# A nanobody against the strand-and-loop face of an MmcQ/YjbR family protein

The surface this nanobody covers is a patch of β-strand and adjoining loops, with a helix at one edge, on an MmcQ/YjbR family DNA-binding protein. It presents a mixture of aromatic, aliphatic and polar side chains.

Target sequence: MQSQRFGPDCEVFKIFDKMFMLIGAYSGKLLVTIKCKPEKSLEYQELYPLISAGYHLNNKHWISIASGDEITADLLQDLIKDSYDLVAGKLPVKERKLIQNV

Starting nanobody: QVQLVESGGGLVQVGGSLRLSCVVSGSIFSRSIVGWYRQAPGKRREMVADILPVGITDYAGSVKGRFTISRDNAKKTSYLQMNNVKPEDTGVYYCRLENEYEYWGQGTQVTVSS

Predicted complex (target, then binder):
Amino acid sequence: MQSQRFGPDCEVFKIFDKMFMLIGAYSGKLLVTIKCKPEKSLEYQELYPLISAGYHLNNKHWISIASGDEITADLLQDLIKDSYDLVAGKLPVKERKLIQNV
Amino acid sequence: QVQLVESGGGLVQVGGSLRLSCVVSGSIFSRSIVGWYRQAPGKRREMVADILPVGITDYAGSVKGRFTISRDNAKKTSYLQMNNVKPEDTGVYYCRLENEYEYWGQGTQVTVSS
């Protein structure tokens, strides 16, 4: 990554300064990249041909999801929520309190 | 054990074509991103092309329209078709396999002559 980390065709989604999702366009195709535990990453890659190791993200903790019929809206929502929760759960206590409803 | 072996490098005339191959030992090929990178003398290794398991491709701007990356999962092989080569394409070309880990080949030399 010599000029920009993700390039101009990518949207990065963060909680404070911590990334939990990247949406990029590659050869006209969308790729959604989200954080995932390593063991679940391998499991999803085996179950879903459209899910692969995270592109551009040093891959142990990220997966990339291409569009297609086997990736339902419910599955995608669950994967995005899980990524959000992983990142949110590792925030410093001060920041975690700011995003919680009390 | 995962090994990557590049081949097909050599001397090619400006405007010519060359096809590089990367043969991978190991069952992880089919679920991995395959990349081609290059390094010219005195420069950092730079990305040339990537191909995802699902066939989505991504190219460096300097090679778009001239180079084509492909993969054959049955043969555990990736190809880099280099067309209309230029002097700045000279360098050592490395195959990269990426999943939760990163693997590199030893490289193959491409030299573009006028």
């Amino acid at each position: 990554m010599q000029s920009q980390r993700f390039g101009p065709d990518c949207e990065v989604f963060k909680i404070f300064d911590k990334m939990f999702m990247l949406i990029g366009a590659y050869s006209g195709k969308l790729l959604v990249t989200i954080k995932c535990k390593p063991e679940k990453s391998l499991e999803y890659q085996e179950l879903y041909p459209l899910i692969s190791a995270g592109y551009h993200l040093n891959n142990k903790h990220w997966i990339s999801i291409a569009s297609g019929d086997e990736i339902t809206a419910d599955l995608l929502q669950d994967l995005i929520k899980d990524s959000y929760d992983l990142v949110a759960g590792k925030l410093p206590v001060k920041e975690r309190k700011l995003i919680q409803n009390v | 054990q995962v090994q990557l072996v590049e081949s097909g490098g050599g001397l090619v005339q400006v405007g010519g074509s060359l096809r590089l191959s990367c043969v991978v030992s190991g069952s992880i090929f089919s679920r991995s991103i395959v990349g081609w990178y290059r390094q010219a003398p005195g420069k950092r290794r730079e990305m040339v092309a990537d191909i995802l398991p699902v066939g989505i491709t991504d190219y460096a701007g300097s090679v778009k329209g001239r180079f084509t990356i492909s993969r054959d999962n049955a043969k555990k092989t990736s190809y880099l078709q280099m067309n209309n080569v230029k002097p700045e394409d000279t360098g050592v070309y490395y195959c990269r396999l990426e999943n939760e880990y990163e693997y590199w080949g030893q490289g193959t030399q491409v030299t573009v002559s006028s």

Every structure here is predicted, and every judgment of binding is computed from those models rather than measured. Residues are numbered sequentially along each chain, not by an antibody scheme. Each variant is built on the best design so far, which I call the baseline.

## Across the three CDR loops

Benchmarked against the starting design, the CDR2 variant I56L ranks lower for predicted binding. The swap only moves a branch point in the side chain, but neither design has a reliable placement on the target, so contacts cannot explain the drop.

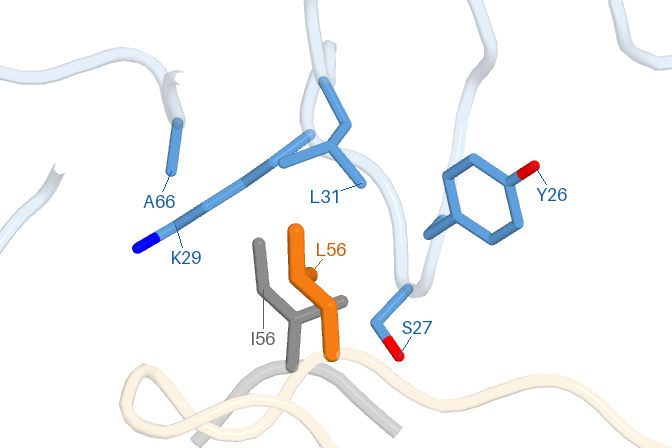
I56L near target Tyr26, Leu31 and Ala66, with the old side chain gray, the new one orange and target residues blue. Throughout, dashed lines are the polar contacts of just the one model drawn; the description keeps to bonds found in a majority of the models.

In terms of binding, R31P, V54L and E100D together presumably make the nanobody inferior to the baseline. With one swap in each CDR and the docking still uncertain, I cannot assign the loss to any one.

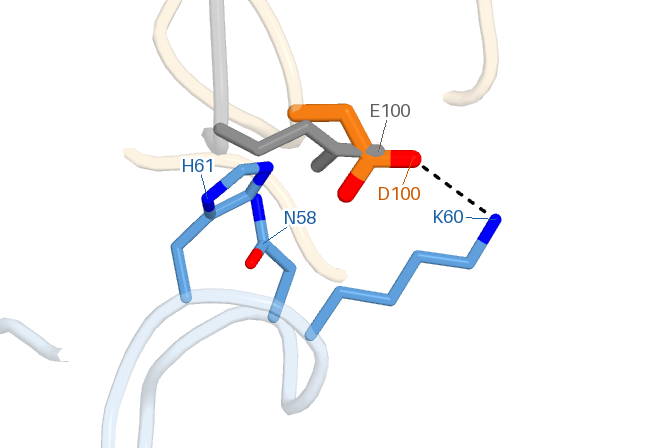
E100D near target Asn58, Lys60 and His61, with the old binder laid onto the new pose.

Introduced together, I33E in CDR1 and L52T and D58G in CDR2 are predicted to impair binding. Two hydrophobic side chains become polar and an aspartate is removed, but there is no dependable complex to interpret.

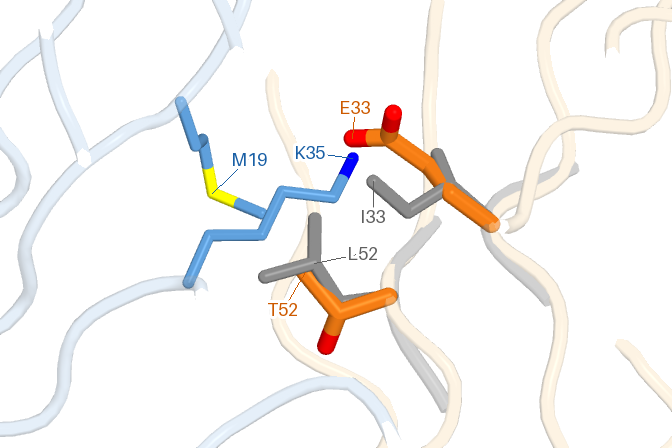
L52T and I33E with target Met19 and Lys35, the old binder superposed on the new pose.

Against the baseline, the CDR3 variant Y101S ranks about equally for modelled binding. The serine makes no consistent target contact, which suggests the position matters little here. Binder Tyr101 stays.

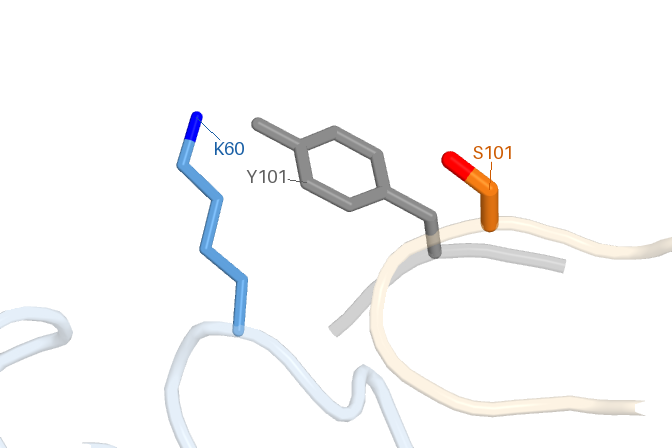
Y101S shown with target Lys60.

For binding, L52V with D58S presumably leaves the nanobody inferior to the baseline. Both swaps shorten CDR2 side chains, and again the orientation is too uncertain to supply a reason.

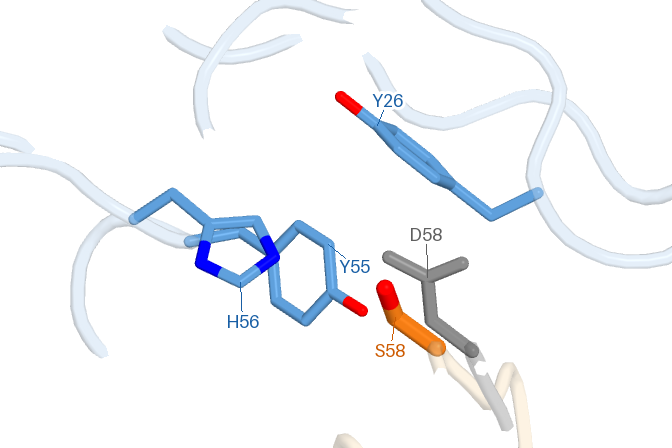
D58S with target Tyr26, Tyr55 and His56.

When introduced into CDR2, V54S is predicted to improve binding. The nanobody now takes a defined position, with its Ser54 against target Leu50. Since the variant carrying leucine here lost ground, I suspect this spot prefers a small residue. V54S joins the baseline.

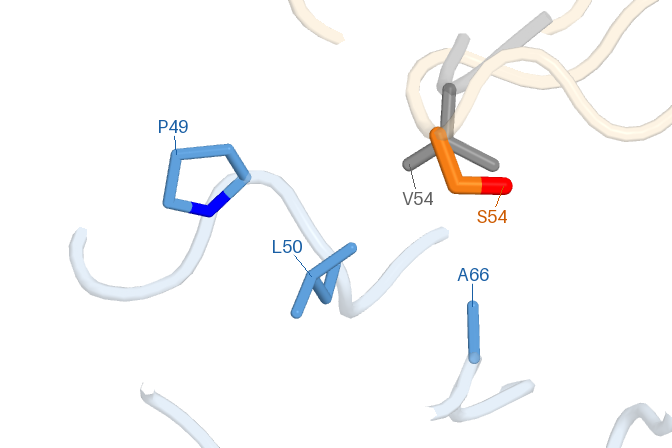
V54S beside target Pro49, Leu50 and Ala66.

## CDR2 along target Ser27, Ser52 and Tyr55

Compared with this new baseline, T57S with E98P ranks far lower for predicted binding. Binder Thr57 hydrogen-bonds to target Ser27 through both backbone and side chain, while binder Glu98 has no regular partner. After the swaps, the defined pose is gone. Serine may hold an extended backbone less well, or proline may distort CDR3.

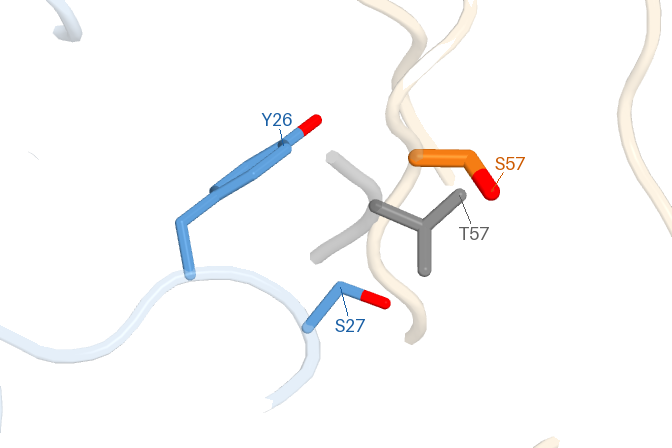
T57S beside target Tyr26 and Ser27.

In binding terms, P53H presumably makes the nanobody far inferior to the baseline. Binder Pro53 rests against target Ser52, whereas the histidine variant finds no reliable placement. With its present neighbours, the loop may need proline's rigidity or lack room for an imidazole.

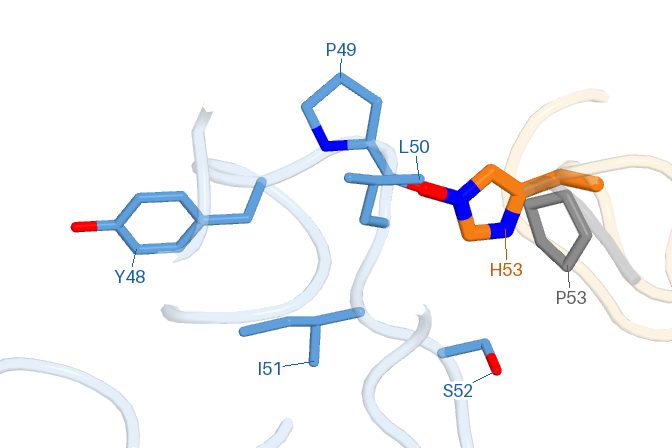
P53H alongside target Tyr48 through Ser52.

Together, D58T and N99S are expected to impair binding. Binder Asp58 lies against target Tyr26 and Tyr55 and hydrogen-bonds to the latter, while binder Asn99 only grazes target Ala53. The variant docks uncertainly. Losing the aspartate is the likelier cause, though the pair does not isolate it.

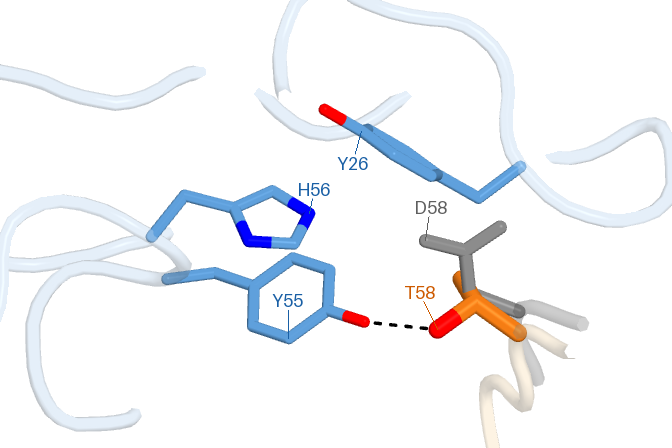
D58T with target Tyr26, Tyr55 and His56.

Benchmarked against the baseline, D58N alone ranks lower for computed binding. The amide keeps the contact with target Tyr26 and the hydrogen bond to Tyr55, but loses the close packing with Tyr55. In this arrangement the carboxylate seems the better fit.

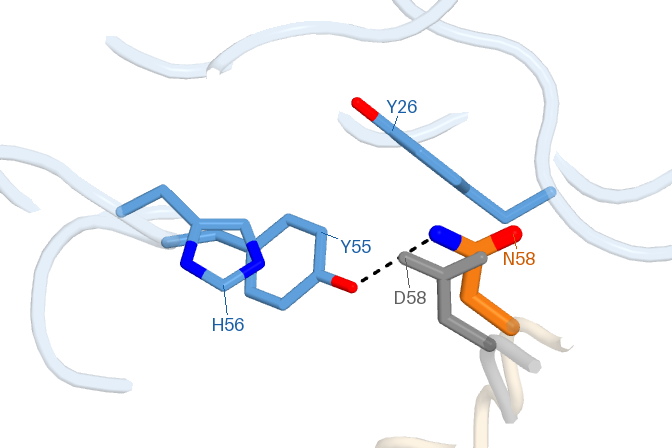
D58N with target Tyr26, Tyr55 and His56.

## CDR1, the target helix and target Tyr55

As a binder, the R31T variant is presumably far inferior to the baseline. Binder Arg31 merely brushes Leu42 and Gln45 of the target helix, yet with threonine the placement becomes unreliable. Such light contacts do not explain so large a fall.

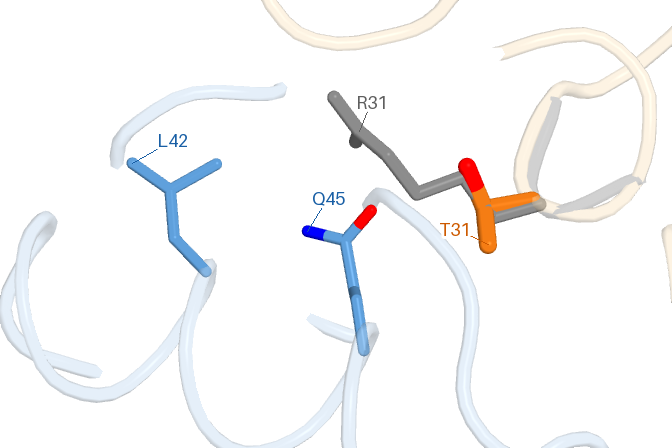
R31T near target Leu42 and Gln45, with the variant laid onto the earlier pose.

Introducing R31Y with N99L is predicted to impair binding severely. Both original residues are peripheral, with binder Arg31 near target Leu42 and Gln45 and binder Asn99 near target Ala53. The more hydrophobic replacements give no settled complex. Arginine may contribute something, perhaps charge, that the contacts do not reveal.

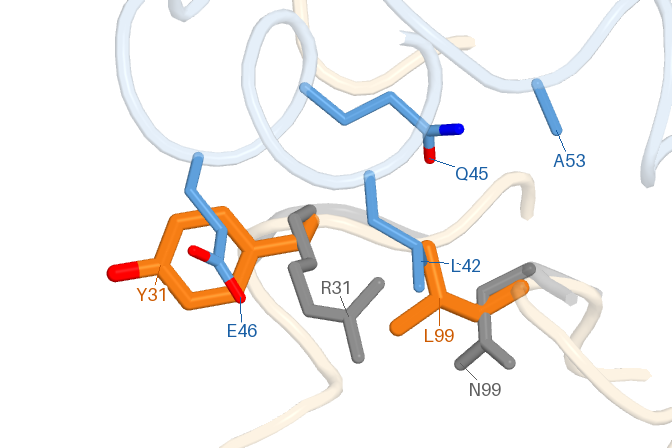
N99L and R31Y with target Leu42, Gln45 and Ala53, the variant superposed on the earlier pose.

Set against the baseline, I33L with D50W ranks far lower for modelled binding. Binder Ile33 and Asp50 both sit against target Tyr55, and Asp50 also hydrogen-bonds to it. The variant loses that defined pose. An indole replacing a small hydrogen-bond acceptor plausibly crowds the tyrosine, although the leucine may contribute.

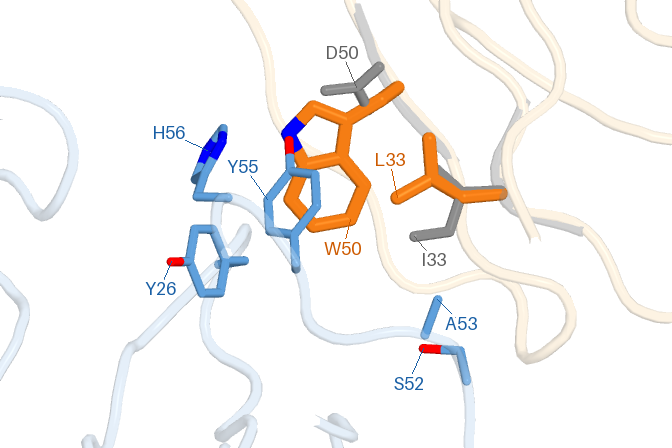
D50W and I33L with target Tyr26, Ser52 and Tyr55, the variant laid onto the earlier pose.

## CDR2 around target Tyr26 and Pro49

In terms of binding, I56L with D58N presumably makes the nanobody far superior to the baseline. Binder Ile56 contacts target Tyr26, Lys29, Leu31 and Ala66, whereas the leucine meets target Leu50 and hydrogen-bonds through its backbone to Tyr26. Binder Asn58 gives up the aspartate's contacts with target Tyr55 but stays against Tyr26, adding a hydrogen bond from its own backbone to that residue and another to the backbone of target Ser27.

Elsewhere, binder Asp50 gains packing and hydrogen bonds with target Tyr26. Binder Leu52 leaves target Leu31, binder Glu100 leaves target Leu42, and binder Thr57 loses its side-chain bond to target Ser27. I read this as CDR2 resettling around target Tyr26. Each swap lost ground alone, I56L before Ser54 was present, so the gain appears to depend on context. Both are carried forward.

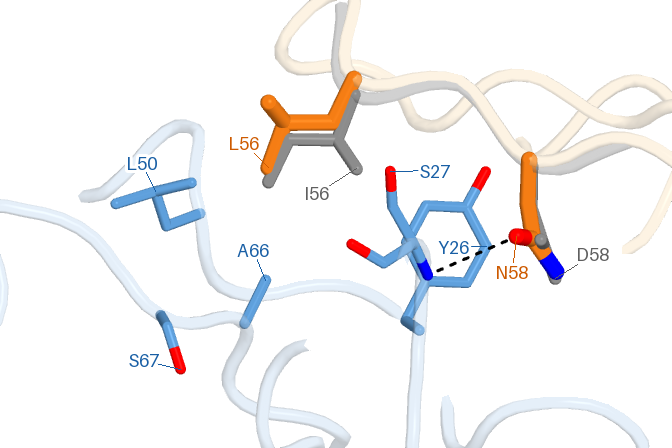
I56L and D58N with target Tyr26, Ser27 and Leu50, the old binder laid onto the new pose.

Added to that baseline, I33T, P53H and S54G are predicted to improve binding. Binder His53 keeps proline's contact with target Ser52, reaches Pro49 and hydrogen-bonds to the backbone of Ile51. The other two positions give up contact: binder residue 33 goes from lying against target Ser52 and Tyr55 to skimming Ser52, and residue 54 from lying against target Pro49 and Leu50 to skimming Pro49.

Histidine was very costly earlier, so the smaller neighbours or the resettled CDR2 may now give it room. No single swap can take the credit, and all three enter the baseline.

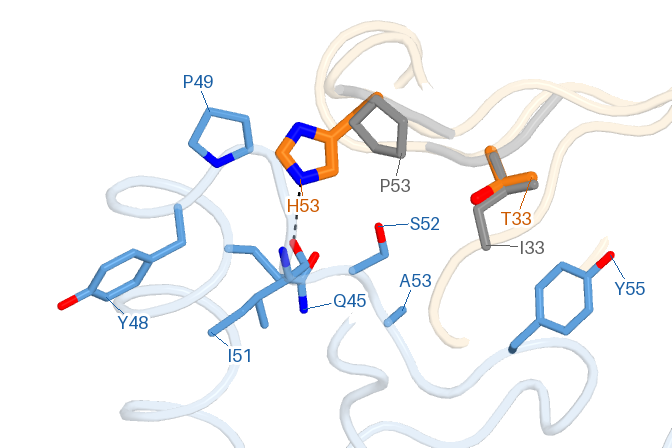
P53H and I33T with target Pro49, Ile51, Ser52 and Tyr55.

Relative to the baseline, the variant with I51L, L52I and N58H ranks far lower for predicted binding. Binder residue 51 loses its faint contact with target Tyr26, while residue 52 spreads from that tyrosine to target Leu31 and Tyr55 as well. Binder His58 meets target Phe6 and Tyr26 and bonds to Tyr55, but lacks asparagine's hydrogen bonds to Tyr26 and Ser27.

The pose shifts, bringing binder Arg31 to target Ser52, binder Thr33 to target Tyr55 and binder Asp50 to target His56, and Asp50 releases target Tyr26 altogether. The new contacts apparently cannot replace the network around that tyrosine.

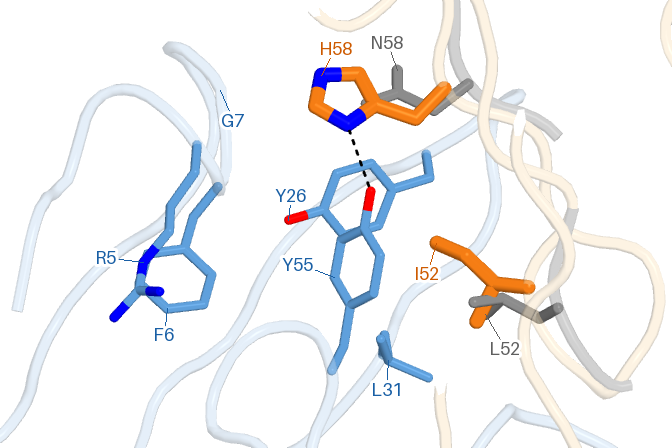
N58H and L52I with target Phe6, Tyr26, Leu31 and Tyr55, the old binder superposed on the new pose.

## CDR3 and the target loop from His56 to Lys60

For binding, E100H presumably makes the nanobody inferior to the baseline. Binder Glu100 lies against target Lys60 and shares a main-chain hydrogen bond with target Asn59; histidine keeps only the Lys60 contact. Binder Arg96 also loses its bond to target His56, although binder Glu102 gains one to target Asn58 and binder Leu52 reaches target Tyr55. A carboxylate probably suits the lysine better, and length may matter too, since the earlier variant containing E100D also fell.

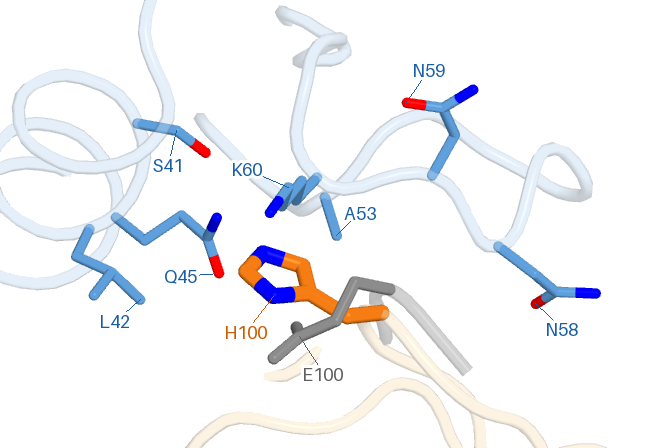
E100H with target Asn58, Asn59 and Lys60.

## The interface as a whole

The best design carries I33T, P53H, V54G, I56L and D58N relative to the start. It ranks far above the starting nanobody for predicted binding, and its interface is confidently modelled.

Final nanobody: QVQLVESGGGLVQVGGSLRLSCVVSGSIFSRSTVGWYRQAPGKRREMVADILHGGLTNYAGSVKGRFTISRDNAKKTSYLQMNNVKPEDTGVYYCRLENEYEYWGQGTQVTVSS

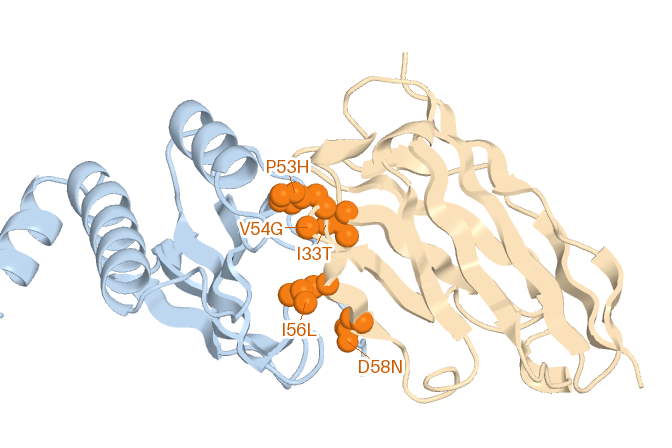
The final complex, with the target pale blue, the binder pale orange and side chains that differ from the start as orange spheres.

The predictions favor a CDR2 gathered around target Tyr26. That means compact hydrogen-bonding residues at binder 50 and 58 (aspartate and asparagine), leucines at 52 and 56, and the Thr57 backbone bonded to target Ser27. Toward target Pro49, they favor binder His53 when it comes with the small Gly54 and Thr33 and this arrangement of CDR2.

In CDR3, the favored design keeps long, charged side chains: binder Arg96 and Glu98 at target His56, binder Glu100 at target Asn59 and Lys60, and binder Glu102 at target Asn58.

The models disfavor replacing binder Arg31 or Glu100 and, on the weaker evidence of combined swaps, bulky rings at 50 or 58 and proline at 98. They also suggest that CDR2 swaps should be judged together, since a residue that lowers predicted binding in one setting can belong to a better interface in another.